Researcher: The target is flexible cuticle protein 12 from Hyalophora cecropia: VPLTPDGDAQILKYENDNIGVEGFQYGYETSNGIQHQESGQLNNVGTENEGIEVRGQFSYVGPDGVTYSVTYTAGQEGFKPVGAHIPVA

The starting nanobody, numbered sequentially, is: QVQLVESGGGLVQAGGSLRLSCAASGFTSYMAIDAWFRRAPGKEREFVAAIIDIIGILFYTDSVKGRFTISRDHAKNTVSLQMNSLRPEDTAVYYCAAYPFDGGYGDLPDYWGQGTRVTVSA

The two are predicted to dock like this:
Amino acid sequence: VPLTPDGDAQILKYENDNIGVEGFQYGYETSNGIQHQESGQLNNVGTENEGIEVRGQFSYVGPDGVTYSVTYTAGQEGFKPVGAHIPVA
Amino acid sequence: QVQLVESGGGLVQAGGSLRLSCAASGFTSYMAIDAWFRRAPGKEREFVAAIIDIIGILFYTDSVKGRFTISRDHAKNTVSLQMNSLRPEDTAVYYCAAYPFDGGYGDLPDYWGQGTRVTVSA
Repeated sequence: VPLTPDGDAQILKYENDNIGVEGFQYGYETSNGIQHQESGQLNNVGTENEGIEVRGQFSYVGPDGVTYSVTYTAGQEGFKPVGAHIPVA
Repeated sequence: QVQLVESGGGLVQAGGSLRLSCAASGFTSYMAIDAWFRRAPGKEREFVAAIIDIIGILFYTDSVKGRFTISRDHAKNTVSLQMNSLRPEDTAVYYCAAYPFDGGYGDLPDYWGQGTRVTVSA
């Protein structure tokens, strides 16, 4: 049985419906330092270019004990990690 | 030092399948976002697929959804792109690429392989 990196992890899932119809949002944290939030929204409703745009952010504690954070978007233009990460000591 | 080495390219008939592999060294899947890009003749590089393995999330450009599958093999430290139902417009040089968590992000990944050529004939 493989060991999980978060053997006593607590997963918190929050629902926040600030995004209207045709959208989603979720987030969670683990006790081993992973944090992830993501939301999506249907854009260009009623046109040929209708599609879902996703925005997300996650963070991860590296083996050096430093927290790394990444923000990303995904949609019709593909996947784009955005912004330089800033370690949080 | 980080290295990415692609393999698996070649000539295939339309409707066929091909599996690309990328051997990674110098980092693991928990240190980077892995991606595939491609460059068709006369065009700029375009995003194909990405995997954020630490949180289990996959992304694909619209033109390949349902046909291509990105995956990661932790034991072999490889990233794969299974390409099914290939079309002549999928002809391109395919690049394995990575956005390391401790790197600066521009519009493009920090690390790139040399590319593997895929040709899809009618």

Modeller: All structures and binding effects here are predicted, not measured.

Researcher: Do serine in place of the binder's Ile55, isoleucine in place of Phe59, tyrosine in place of Phe101 and asparagine in place of Asp102 reduce affinity?

Modeller: Yes, predicted affinity drops sharply. Originally, Ile55 touches target His36 and Phe58, while the binder's two phenylalanines meet aromatics including target Tyr60 and Phe79. The mutant has no reliable pose, so lost packing is only a possible cause.

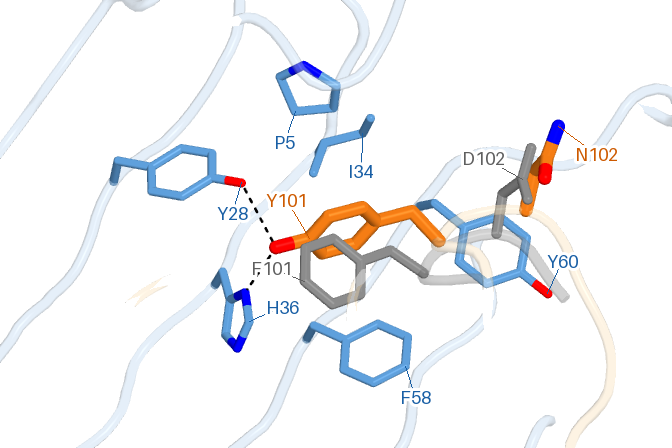
Tyrosine in place of Phe101 and asparagine in place of Asp102, old binder overlaid on the new pose, with old side chains gray, new ones orange and target residues including Phe58 and Tyr60 blue. Only one of the repeated predictions is pictured each time, with dashes for its possible hydrogen bonds; only those that persist from model to model count as bonds in the text.

Researcher: Should I prioritize arginine in place of Phe101 with aspartate in place of Tyr105?

Modeller: No particular reason; predicted binding is about unchanged. The binder shifts, Arg101 hydrogen-bonds to target Tyr60 through backbone, and position 105 loses target Val70, Pro81 and Ala84. The contacts don't explain why that loss is tolerated.

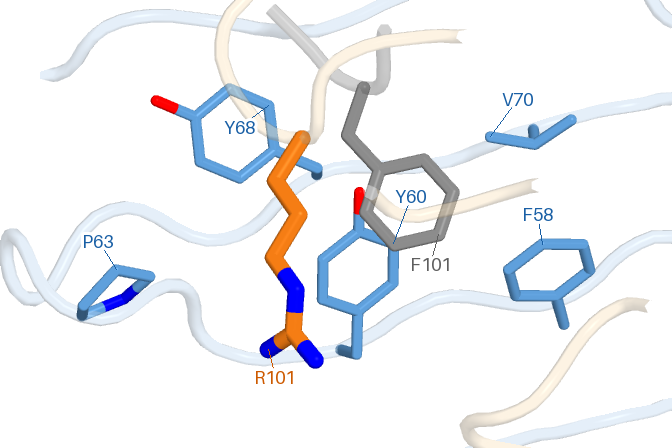
Arginine in place of Phe101, with target Phe58, Tyr60 and Tyr68.

Researcher: How does valine in place of Ile55, with asparagine in place of Asp102, look for binding?

Modeller: Poor; modelled binding deteriorates. Valine may reach target His36 and Phe58 less well, but no dependable pose emerges, and either mutation could be responsible.

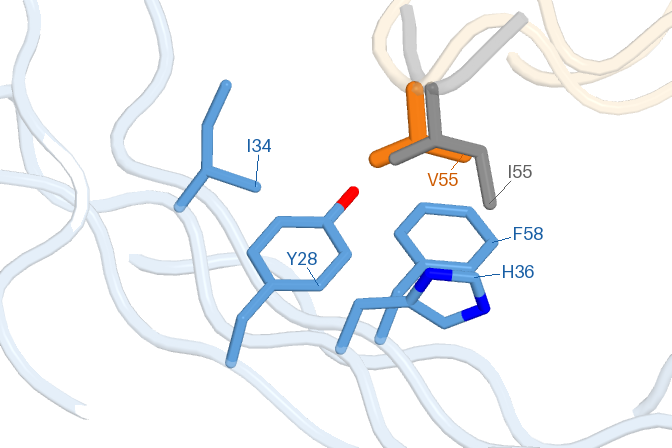
Valine in place of Ile55, with target His36 and Phe58.

Researcher: Do arginine in place of Ile57 and tyrosine in place of Gly103 reduce affinity?

Modeller: No, predicted affinity increases greatly, and this becomes the template for the next step. Position 57 trades packing against target His36 for a salt bridge with Glu38. Position 103 trades a backbone hydrogen bond to target His85 for packing against Gly83. Both charge pairing and added surface plausibly help.

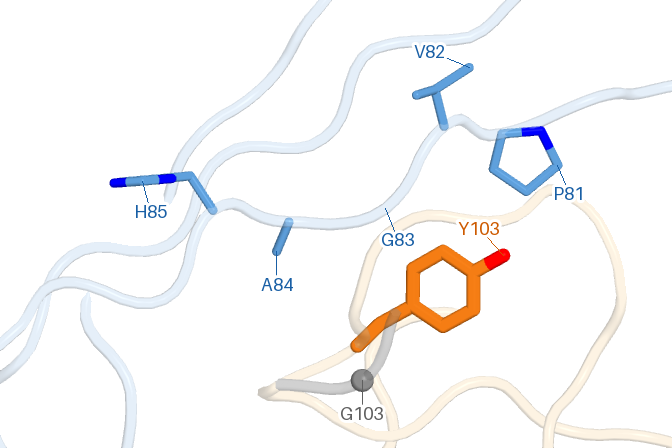
Tyrosine in place of Gly103, with target Pro81 through His85.

Researcher: Should I prioritize methionine in place of Phe59 with serine in place of Gly104?

Modeller: No, deprioritize it; computed binding falls. Methionine keeps target Tyr72 and Phe79 but loses Ala74, while position 104 still only grazes the target. A flat ring may fit that aromatic patch better.

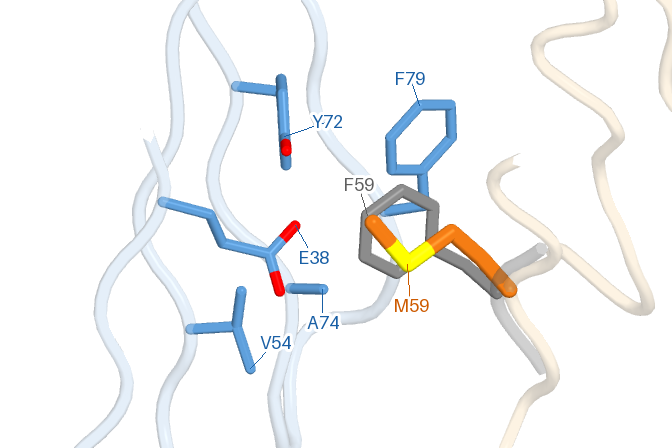
Methionine in place of Phe59, with target Tyr72, Ala74 and Phe79.

Researcher: How do leucine in place of Ala32, aspartate in place of Gly56, methionine in place of Phe101 and glutamate in place of Asp110 look?

Modeller: Unremarkable, with predicted binding about unchanged. Leu32 adds contact with target Phe58, while Met101 trades packing against target Tyr68 for Tyr60. Positions 56 and 110 make no lasting contact.

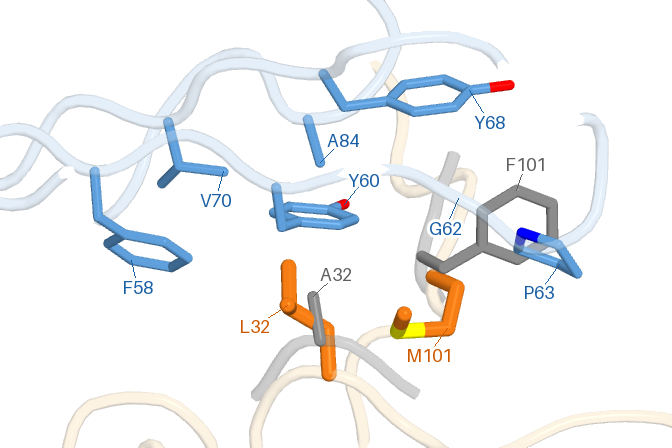
Methionine in place of Phe101 and leucine in place of Ala32, with target Phe58, Tyr60 and Tyr68.

Researcher: Do isoleucine in place of Met31, leucine in place of both Ala32 and Ile54, and aspartate in place of Gly56 reduce affinity?

Modeller: No, predicted affinity increases slightly, making this the template. Leu32 gains target Phe58, and Leu54 moves from that ring to target Ile34, perhaps covering the hydrophobic surface more fully. Positions 31 and 56 remain without stable contacts.

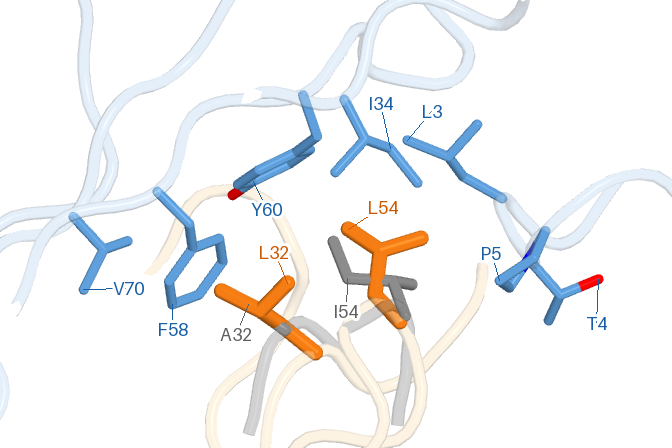
Leucine in place of Ile54 and Ala32, with target Ile34, Phe58 and Tyr60.

Researcher: Should I prioritize phenylalanine in place of Ala50 with glutamate in place of Tyr99?

Modeller: No, expected binding falls steeply. Glu99 loses tyrosine's contact with target Pro81. Phe50 still touches target Phe79, but binder Ile33 and Phe47 no longer do. Crowding, a charge beside a nonpolar patch, or both could be responsible.

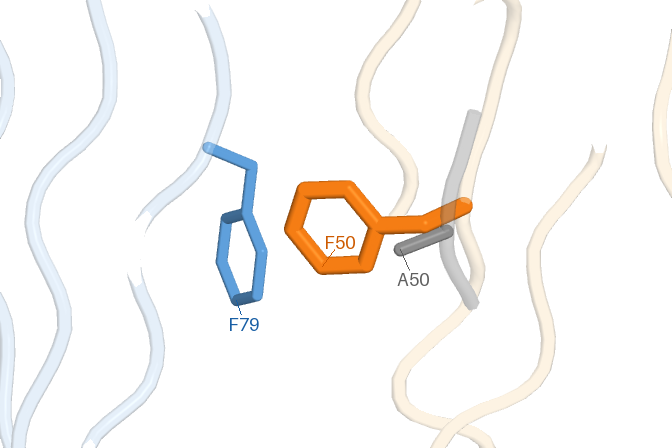
Phenylalanine in place of Ala50, with target Phe79.

Researcher: How do aspartate in place of both Ser29 and Tyr30, methionine in place of Phe101 and glutamate in place of Asp107 look?

Modeller: Unremarkable; computed binding holds roughly level as the pose shifts. Asp30 loses tyrosine's packing and sits near the like-charged target Asp6. Asp29 settles against target Pro63, and binder Asp62 gains a backbone hydrogen bond with target Gln76, possibly compensating.

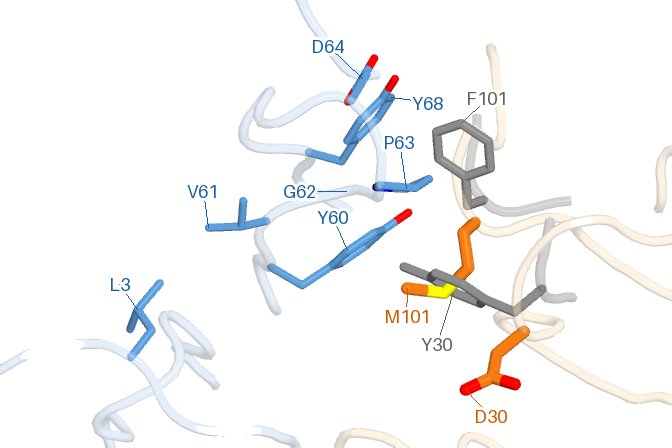
Methionine in place of Phe101 and aspartate in place of Tyr30, with target Leu3, Tyr60 and Pro63.

Researcher: Do valine in place of Tyr30 and phenylalanine in place of Tyr103 reduce affinity?

Modeller: No, modelled affinity edges up, and this becomes the template. Val30 keeps target Pro63 but loses Leu3. Phe103 gives up hydrogen bonds to the target backbone at Val82 and Gly83, gaining packing against Val70 and Pro81 and a backbone hydrogen bond with Ala84. Without the hydroxyl, the ring may settle more closely.

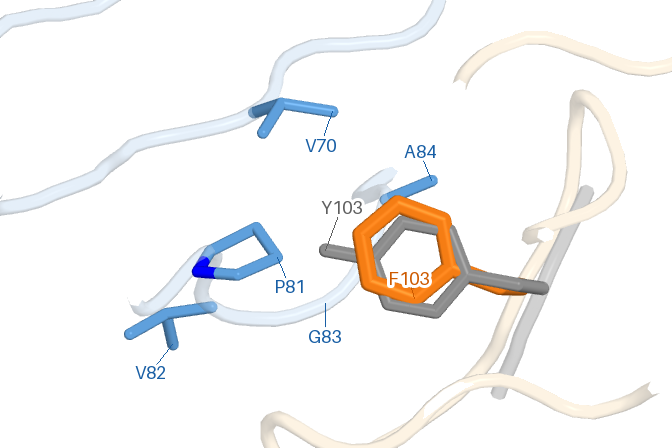
Phenylalanine in place of Tyr103, with target Val70, Pro81 and Ala84.

Researcher: Should I prioritize phenylalanine in place of Ile31 with tyrosine in place of Arg57?

Modeller: No, deprioritize it; predicted binding falls. Phe31 gains backbone hydrogen bonds with target Val1 and Leu3, and Tyr57 hydrogen-bonds to target Glu38, but the salt bridge disappears, as does binder Phe103's hold on target Ala84. The charge pair may outweigh the added contacts.

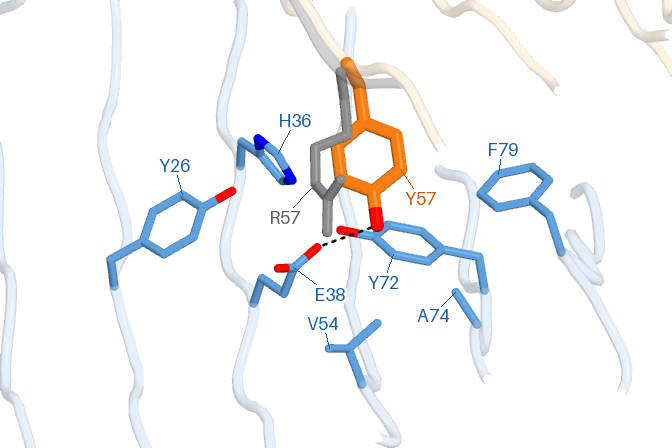
Tyrosine in place of Arg57, with target Glu38, Tyr72 and Phe79.

Researcher: How does tyrosine in place of Ile52, with methionine in place of Phe59, look?

Modeller: Poor; modelled binding deteriorates greatly. Both positions keep their partners, and Tyr52 adds target Tyr72, but the binder shifts and its Ile33 loses target Phe79 and Pro81. The bulkier tyrosine may push its neighbours out of position.

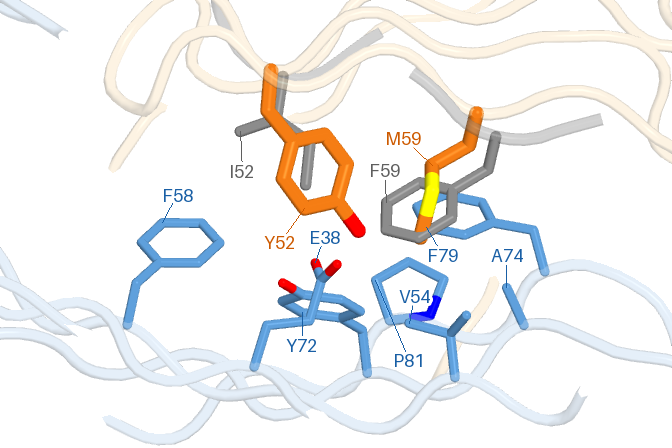
Methionine in place of Phe59 and tyrosine in place of Ile52, with target Phe58, Tyr72 and Phe79.

Researcher: Do tyrosine in place of Phe103 and glutamate in place of Asp107 reduce affinity?

Modeller: No, predicted affinity seems steady, so the template stays. Tyr103 packs less widely but hydrogen-bonds to the backbone of target Pro81, perhaps an even trade. Glu107 keeps target Lys80 and loses Pro81.

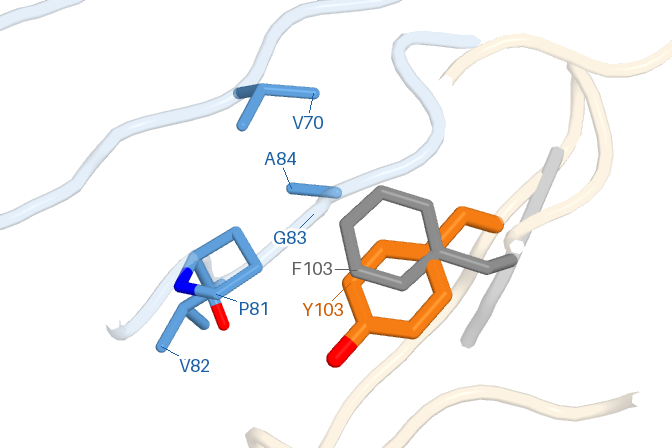
Tyrosine in place of Phe103, with target Pro81, Val82 and Gly83.

Researcher: Should I prioritize valine in place of Ile52 with leucine in place of Phe59?

Modeller: No, computed binding falls. Val52 loses target Phe79, Leu59 loses target Tyr72 and Ala74, and binder Phe103 lets go of target Ala84. The smaller side chains probably underfill the interface.

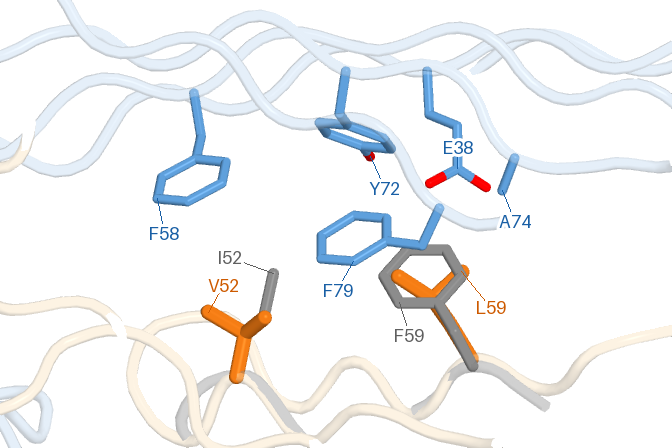
Leucine in place of Phe59 and valine in place of Ile52, with target Tyr72, Ala74 and Phe79.

Researcher: Which design is best overall?

Modeller: The template from step ten, carrying Val30, Ile31, Leu32, Leu54, Asp56, Arg57 and Phe103. It is predicted to bind far better than the start, with moderate confidence in its interface: QVQLVESGGGLVQAGGSLRLSCAASGFTSVILIDAWFRRAPGKEREFVAAIIDLIDRLFYTDSVKGRFTISRDHAKNTVSLQMNSLRPEDTAVYYCAAYPFDFGYGDLPDYWGQGTRVTVSA

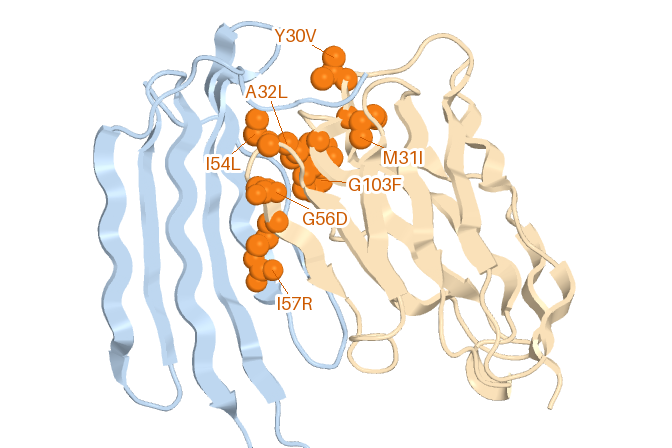
The final complex, target pale blue and binder pale orange, with side chains that differ from the start as orange spheres.

Researcher: What does this target want from a binder?

Modeller: The predictions favor hydrophobic coverage of its aromatic strands, though every step combines mutations, so individual roles are inferred. Binder Leu32, Ile52, Leu54 and Ile55 cover the patch around target Phe58 and Tyr60, while binder Ile33, Phe47, Ala50 and Phe59 surround target Phe79. They also favor arginine at binder position 57, paired with target Glu38, and an aromatic ring at 103 against the target's Pro81 to Ala84 stretch. Binder positions 30 and 101 appear more tolerant.

The predictions argue against bulky rings at binder positions 50 and 52, smaller side chains at 52 and 55, a negative charge at 99, and replacing Phe59, since every design lacking that ring fares worse.